# Reading a Helical Interface: Notes on a Minibinder for a DUF2384 Domain

The target was a DUF2384 domain-containing protein from Pseudomonadota, possibly one domain of a longer chain. All the structures and the direction of each binding change came from computation, and no measurement has confirmed them.

Target sequence: MPAKPQIAPELIPADRHGLALEGFFRIMALWGIGNGDARRILGNPAERTFFQWKSGKGARVPDDTLRRIGYVAGIWKALQIVYSDAALADGWVLRPNRAFAGQTPLARMTAGDVTDLAAVRAYVDAARAPWS

The binder was a 94-residue helical minibinder.

Starting design: DDDDDDDFFKRFKRRGGKGGNEDWFLFLFMIFFDFQDFYFEHSKDAHSPKGRKKFKKKAEKYIKKLEDIMKEYDDEDVKEYAEAIMEFIRRAMQ

Co-folded model of the target and the binder:
């Protein structure tokens, strides 16, 4: 039998919770987001729970957490569409932005409510449309 | 829509060098969540025969992308993850 995938040996391939957690942390790494902000984006789980999730254990996560990860995936995808330059796409959440009162989009994403993530996603989705 | 998918796929290839295992996982992750987003937004359209045909046609495009990556890598781990996501998509079409 071939060895289990290198990504996370405890992950069950059909388990969408494990897939969601691994992808989320890969996006955090691409954006350069530290553990404190990543934990806030996931809805401030207890610190022990957060590190269990980050370690790739095949734990099930709350529906709210899955929804938050989905918004992050959507933001990431939209940024890849808007920016032809990967560095510009990956740096966007850390750059101050007038649409966010001069704060970073990350500051909005860490504000605590899932609707904060939805607002950031909506903003980037609107930028996908061509500007005349 | 098709132009957006093409640009998105090109960016994945640009980020991942040839043979990078981490690149195929993030690609599968994005297919999974992209389909979930599509399903959430359009599942009500599938209540009629015409809407259901359009919904299934779009879902099959996701399955095709998964089949393509399985051919590209010819790797048991890639196949296992891709088949699991395809099963999820097929169940969502029922």
């Amino acid at each position: 039998m071939p060895a289990k995938p290198q990504i996370a040996p405890e992950l069950i391939p059909a388990d969408r919770h494990g897939l969601a957690l691994e992808g989320f942390f890969r996006i955090m790494a691409l954006w350069g987001i530290g553990n404190g902000d990543a934990r806030r984006i996931l809805g401030n789980p207890a610190e022990r729970t957060f590190f269990q999730w980050k370690s790739g254990k095949g734990a099930r996560v709350p529906d709210d957490t899955l929804r938050r990860i989905g918004y992050v995936a959507g933001i990431w995808k939209a940024l890849q569409i808007v920016y032809s330059d990967a560095a510009l796409a990956d740096g966007w959440v850390l750059r101050p932005n007038r649409a966010f009162a001069g704060q970073t989009p990350l500051a909005r994403m860490t504000a605590g409510d899932v609707t904060d993530l939805a607002a950031v996603r909506a903003y980037v989705d609107a930028a996908r449309a061509p500007w005349s | 829509d098709d132009d957006d998918d093409d640009d998105f796929f090109k960016r994945f290839k640009r980020r991942g060098g040839k043979g990078g295992n981490e690149d195929w996982f993030l690609f599968l992750f994005m297919i999974f969540f992209d389909f979930q987003d599509f399903y959430f937004e359009h599942s009500k359209d599938a209540h009629s025969p015409k809407g259901r045909k359009k919904f299934k046609k779009k879902a099959e495009k996701y399955i095709k992308k998964l089949e393509d990556i399985m051919k590209e890598y010819d790797d048991e781990d890639v196949k296992e993850y891709a088949e699991a996501i395809m099963e999820f998509i097929r169940r969502a079409m029922q």

In the starting model, two binder helices did most of the work. Helix 2 laid a row of aromatic side chains into a greasy groove on the target: Phe29 and Phe33 sat deepest, against target residues Ala20, Ile69, Gly70 and Ala73, while Phe25 and Phe32 met target Leu19. Helix 1 covered the neighboring ridge, with Phe8 and Phe12 on target Trp76. Charged pairs ringed the greasy center: binder Asp4 with target Arg128, binder Asp34 with target Lys77, and binder Asp37 with target Arg121.

Each mutant below was built on the parent sequence, meaning the best design so far. A mutation was carried forward only if predicted binding improved.

## The groove face of helix 2

The first mutant was Phe33Pro + Tyr81Met. Introducing the pair gave a large predicted decline in binding, and the parent sequence stayed as it was. Phe33 had filled the groove between target Ala20, Ile69, Gly70 and Ala73; Tyr81, on helix 4, had no lasting contact. In the mutant, neither residue could be placed reliably against the target. Proline tends to disrupt helices, which may be why, but the two mutations were never separated.

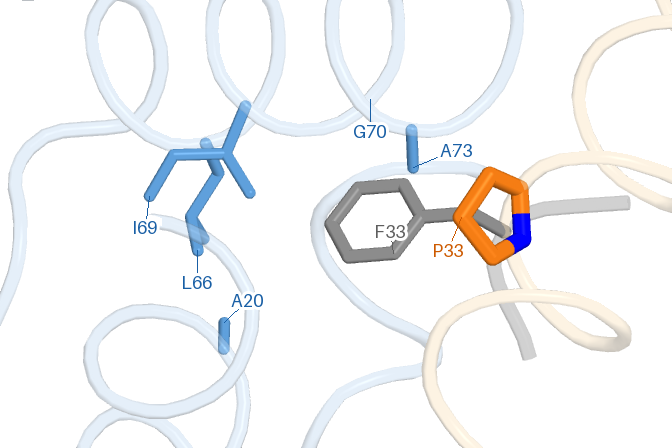
Close-up of Phe33Pro with target residues Ala20, Leu66, Ile69, Gly70 and Ala73; the old side chain is gray, the new one orange and the target's residues blue. In every panel, a dashed line is a polar contact in that particular model; the text follows the consensus of the predictions, so the two can differ.

Gln36Ala / the target: predicted unfavorable. The parent sequence was kept. Gln36 had made no lasting contact, and Ala36 gained one with target Ile7. Nearby, Phe33 also reached Ile7, Leu26 met target Leu30, and Phe40 met target Ala8. On paper the interface grew, so the contacts do not explain the decline.

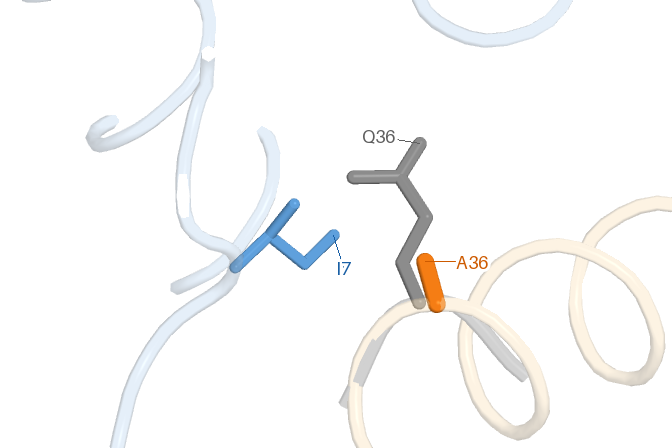
Close-up of Gln36Ala beside target Ile7, with the old binder laid onto the new pose.

Here was the call for Phe25Leu: predicted binding was flat, and the mutation was not kept. Phe25 had lain against target Leu19, Glu22 and Arg26. Leu25 only grazed Leu19 and Glu22, while Tyr81 picked up target Arg16. Both side chains are greasy, so the smaller one may have been adequate at this spot.

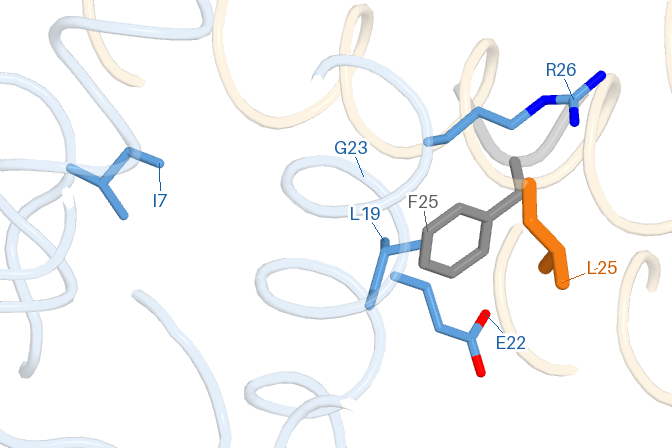
Close-up of Phe25Leu with target residues Ile7, Leu19, Glu22, Gly23 and Arg26.

## Helix 4 along the groove's edge

Introducing Tyr81Asn gave a predicted improvement in binding, and Asn81 joined the parent sequence. Tyr81 had lacked a lasting contact; Asn81 formed a hydrogen bond to target Arg16. Around it, Ala84 also met Arg16, Asp23 formed a salt bridge with target Arg26, and Gln36 reached target Leu11. In exchange, Phe25 lost Arg26 and Phe32 lost Leu19. A polar side chain able to hydrogen-bond with arginine probably suited this edge.

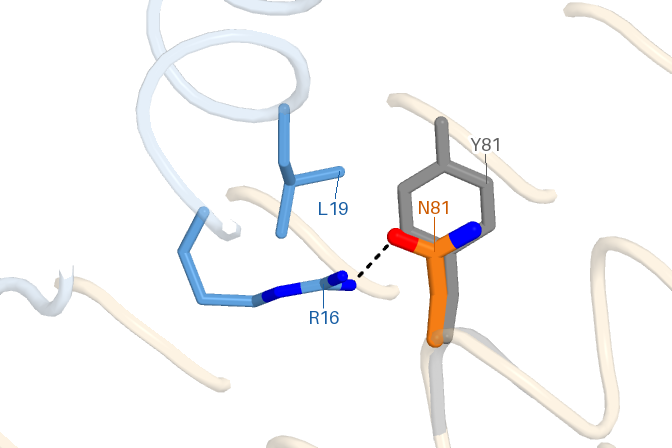
Close-up of Tyr81Asn with target residues Arg16 and Leu19, with the old binder laid onto the new pose.

Phe88Ile / the target: predicted favorable. Ile88 was carried forward. Before and after, residue 88 rested on target Leu11 and Pro13, so the aromatic ring was evidently not needed there. The only other change was Phe32 returning to target Leu19. These contacts are too similar to account for the gain.

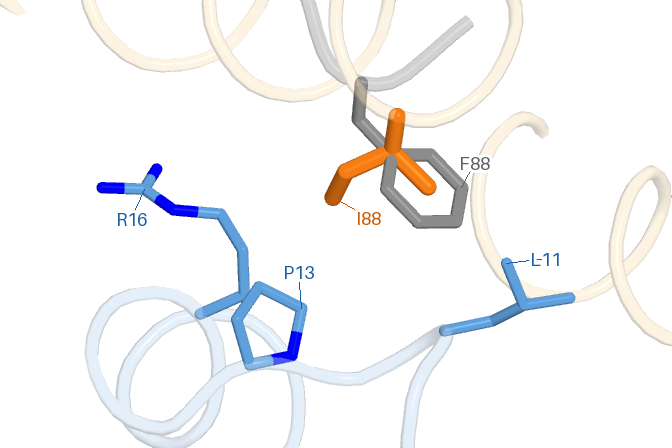
Close-up of Phe88Ile with target residues Leu11, Pro13 and Arg16.

Here was the call for Asp23Gly + Ile88Gly: predicted binding was down, and neither mutation was kept. Asp23 had only brushed target Arg26, and Gly23 made no lasting contact. Ile88 had covered target Leu11 and Pro13, whereas Gly88 merely skimmed Glu10 and Leu11. Gln36 also lost its hydrogen bond to the backbone of Leu11. Glycine has no side chain to cover a greasy surface, a likely factor at position 88, though the pair was tested only together.

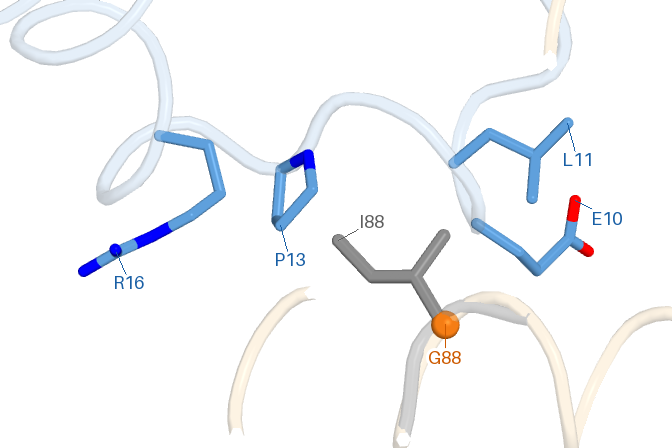
Close-up of Ile88Gly with target residues Glu10, Leu11, Pro13 and Arg16.

## The start of the chain and helix 1

Introducing Asp1His gave no predicted shift in binding, so the parent sequence did not change. Asp1 sat in the loop before helix 1 without a lasting contact. His1 came to rest against target Arg128. One contact at the fringe of the interface apparently counted for little.

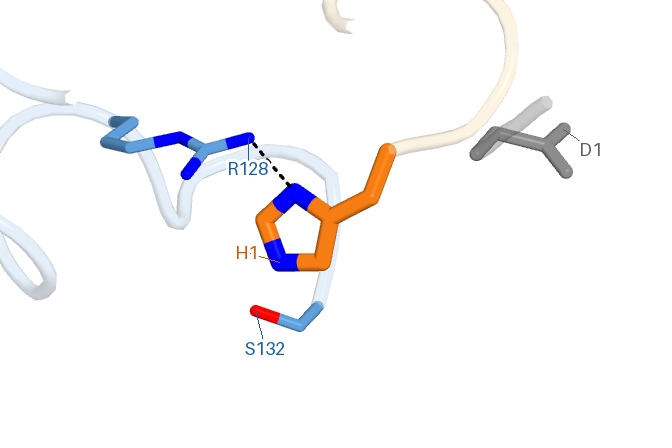
Close-up of Asp1His with target residues Arg128 and Ser132.

Phe8Tyr + Tyr39Glu / the target: strongly unfavorable, as predicted. Neither was kept. Phe8 had covered target Trp76, Lys77, Gln80 and Ile81, but Tyr8 held only Lys77. On helix 2, Tyr39 gave up target Leu11, and Glu39 formed a salt bridge with Arg16 instead. The whole binder shifted, and Phe29 lost target Ile27 and Ile69. The new charge pair evidently did not make up for these losses, but the share owed to each mutation is unknown.

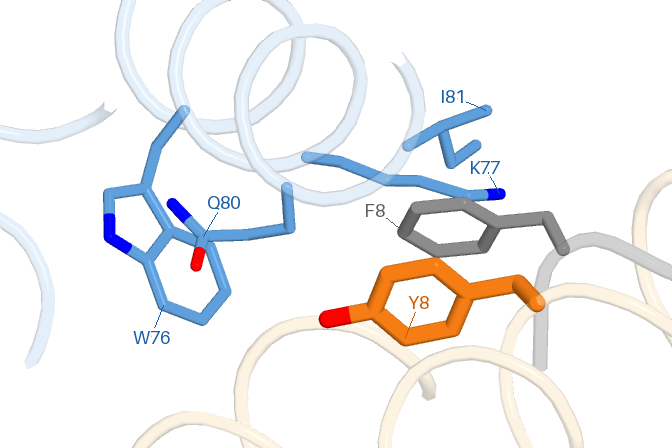
Close-up of Phe8Tyr with target residues Trp76, Lys77, Gln80 and Ile81, with the old binder laid onto the new pose.

## The flanks of helices 1 and 2

Here was the call for Phe32Leu: predicted binding was up, and Leu32 entered the parent sequence. Phe32 had touched target Ile12, Arg16 and Leu19; Leu32 kept only Ile12. Gln36 lost its hydrogen bond to the backbone of Leu11, and Phe40 lost target Pro5. The mutant made fewer contacts yet scored as the better binder, which the contacts leave unexplained.

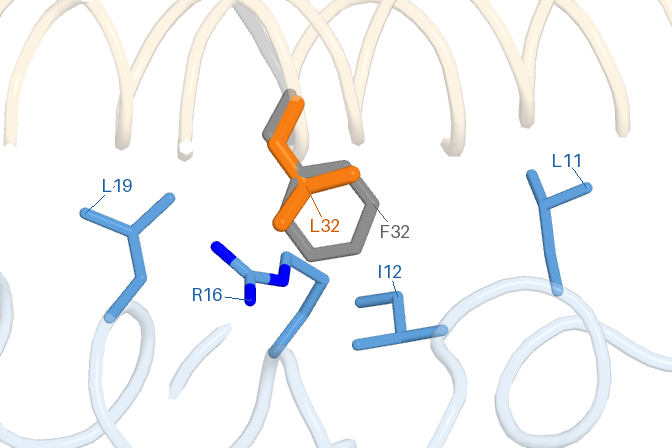
Close-up of Phe32Leu with target residues Leu11, Ile12, Arg16 and Leu19.

Introducing Asp4Glu on helix 1 gave no predicted shift in binding, and Asp4 stayed. Both side chains rested on target Ile81 and formed a salt bridge with target Arg128. Aspartate and glutamate carry the same negative charge, which fits the flat result.

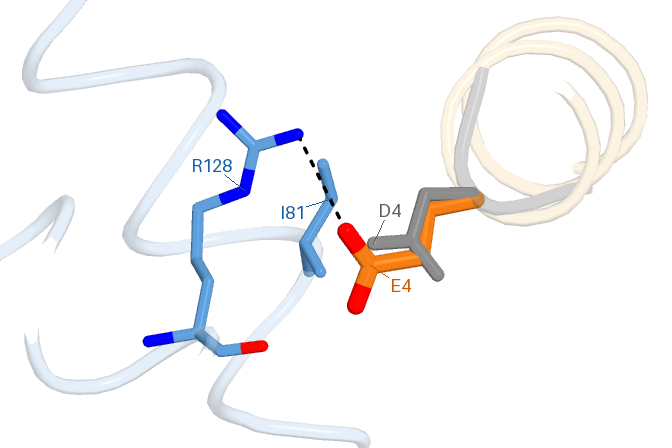
Close-up of Asp4Glu with target residues Ile81 and Arg128.

Glu22Lys / the target: no predicted effect. The parent sequence kept Glu22. This residue, at the start of helix 2, had only a marginal contact with target Arg26, and Lys22 had none that lasted. Lysine and arginine are both positive, so no attraction would be expected, but there was little contact to lose.

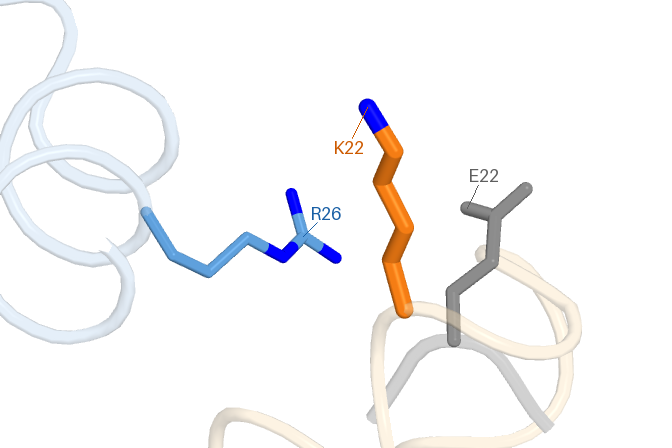
Close-up of Glu22Lys with target residue Arg26.

Here was the call for Phe40Asn: predicted binding was flat, and the mutation was not carried forward on its own. Phe40, toward the far end of helix 2, had no lasting contact in this parent. Asn40 touched target Ala8, and the neighboring Glu41 formed a salt bridge with target Lys4. These peripheral gains did not move the prediction.

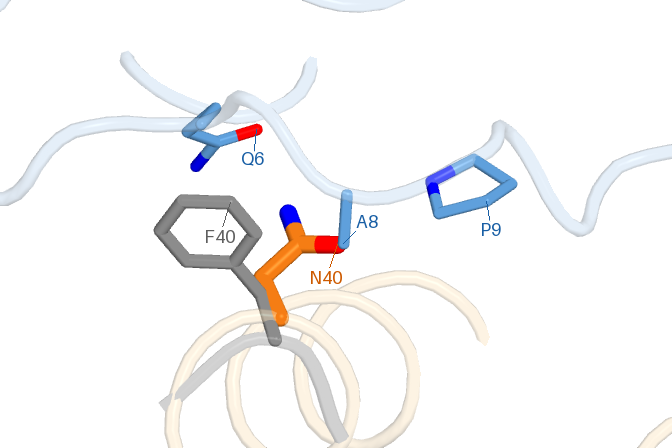
Close-up of Phe40Asn with target residues Gln6, Ala8 and Pro9.

## The aromatic core and the Trp76 ridge

Introducing Phe33Val gave a predicted decline in binding, and Phe33 stayed. The phenylalanine had touched target Ile12, Ala20, Ile69, Gly70 and Ala73; Val33 kept Ala73 alone. Phe29 also lost Leu19, Ile27 and Ile69. Glu87 gained a salt bridge with target Arg16, without rescuing the mutant. Valine is greasy but smaller, and probably left the groove underfilled.

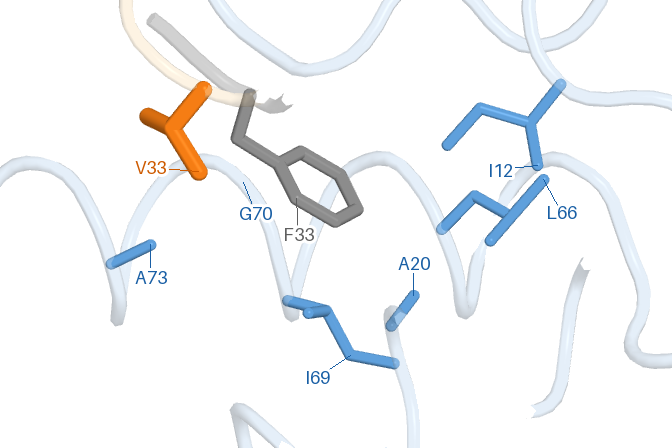
Close-up of Phe33Val with target residues Ile12, Ala20, Leu66, Ile69, Gly70 and Ala73.

Phe12Leu + Phe40Asn / the target: predicted favorable. Both mutations were carried forward. Leu12, like Phe12 before it, rested on target Trp76. Residue 40 had no lasting contact in either form. Gln36 regained its hydrogen bond to the backbone of Leu11 and lost its contact with Ile12. Since Phe40Asn alone had been flat in the same parent, the gain came either from Phe12Leu or from the combination.

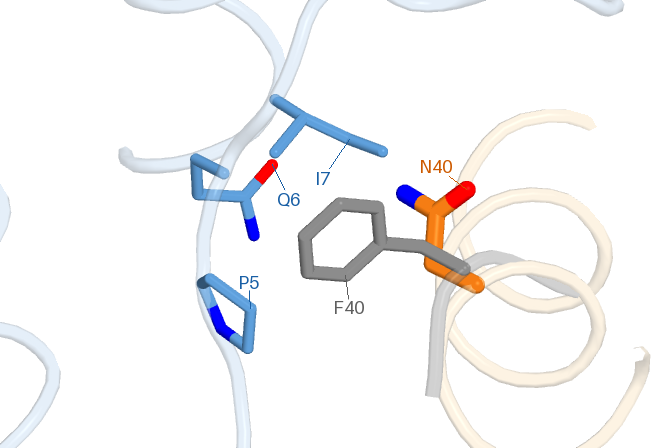
Close-up of Phe40Asn with target residues Pro5, Gln6 and Ile7.

Here was the call for Phe29Gln: predicted binding was down, and Phe29 was retained. It had touched target Leu19, Ala20, Gly23, Ile27, Ile69 and Ala73. Gln29 kept Gly23 and formed a hydrogen bond to the backbone of Ala20. Met30 and Asp34 also lost their packing on target Lys77. A polar side chain in a greasy pocket was the probable problem.

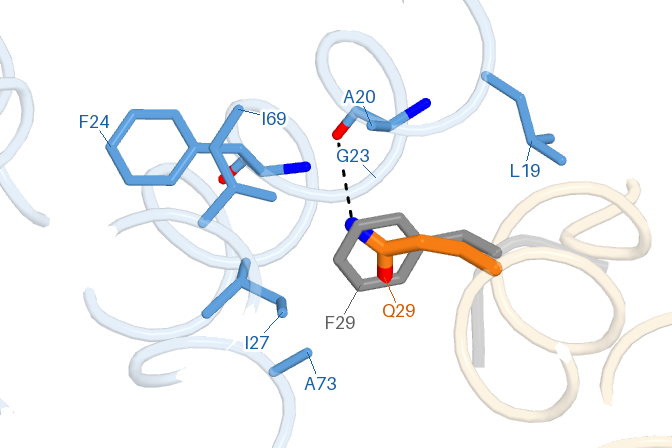
Close-up of Phe29Gln with target residues Leu19, Ala20, Gly23, Phe24, Ile27, Ile69 and Ala73.

Introducing Phe29Val + Asn81Tyr gave a large predicted decline in binding, and the parent sequence held. Val29 kept only target Gly23 from the broad contact of Phe29. Tyr81 still touched Leu19 but lost the hydrogen bond to Arg16. The salt bridge between binder Asp5 and target Arg128 disappeared too. Lost bulk at position 29 probably contributed, though the two mutations were not separated.

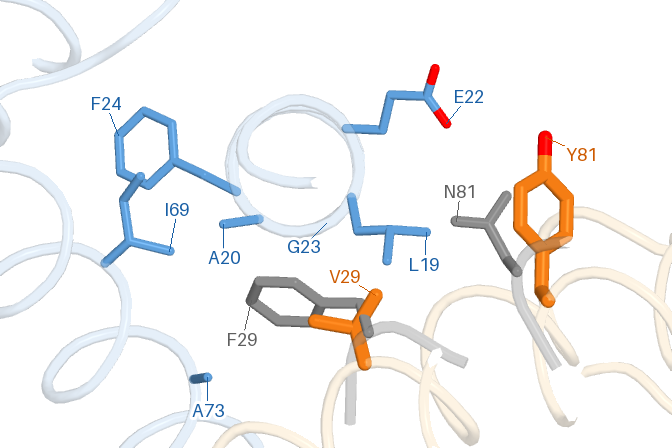
Close-up of Phe29Val and Asn81Tyr with target residues Leu19, Ala20, Glu22, Gly23, Phe24, Ile69 and Ala73.

Phe25Leu / the target, now in the newer parent: no predicted effect. Phe25 was kept. It had touched target Leu19 and Glu22, and Leu25 held Leu19. Glu22 lost a salt bridge with target Arg26, while Arg15 gained a hydrogen bond to target Gln80. As in the earlier parent, leucine appeared to be an adequate substitute.

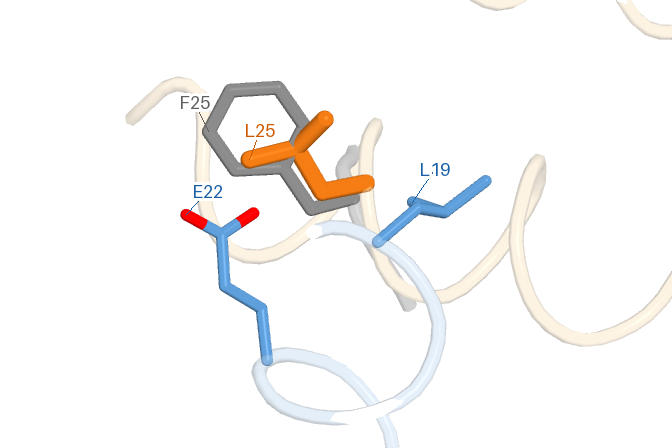
Close-up of Phe25Leu with target residues Leu19 and Glu22.

## The finished interface

The best design carried Phe12Leu, Phe32Leu, Phe40Asn, Tyr81Asn and Phe88Ile. Its predicted binding was far better than that of the starting design, and its interface was modelled with confidence.

Final design: DDDDDDDFFKRLKRRGGKGGNEDWFLFLFMILFDFQDFYNEHSKDAHSPKGRKKFKKKAEKYIKKLEDIMKEYDDEDVKENAEAIMEIIRRAMQ

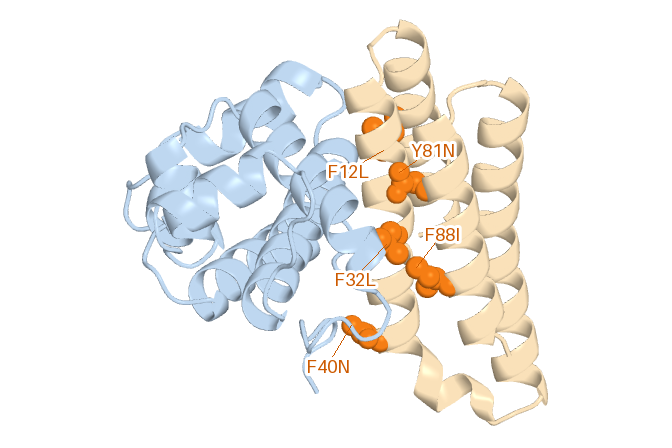
The whole final complex, with the target pale blue, the binder pale orange, and the side chains that differ from the start shown as orange spheres.

## What this target wants from a binder

The predictions favor large aromatic side chains at the center of helix 2. Phe29 and Phe33 filled the groove formed by target Ala20, Ile69 and Ala73, and every replacement tried at either position was predicted to weaken binding, although two of those mutants carried a second mutation.

Around that center, the predictions favor or tolerate smaller greasy side chains: leucine at 32, isoleucine at 88 and, less certainly, leucine at 12 over target Trp76. Position 25 accepted phenylalanine or leucine equally. Phe8 appears worth keeping on the Trp76 ridge, though it was changed only alongside Tyr39.

At the edge, Asn81 suited target Arg16, and a negative charge at position 4, from either acid, suited Arg128. Gln36 is best left alone, even though its contacts do not show why.

The predictions advise against polar or undersized side chains in the central groove. They also caution, with less certainty, against proline at 33 and glycine at 88. Finally, added contacts at the fringe, such as those of His1 or Asn40, were not a reliable sign of better predicted binding.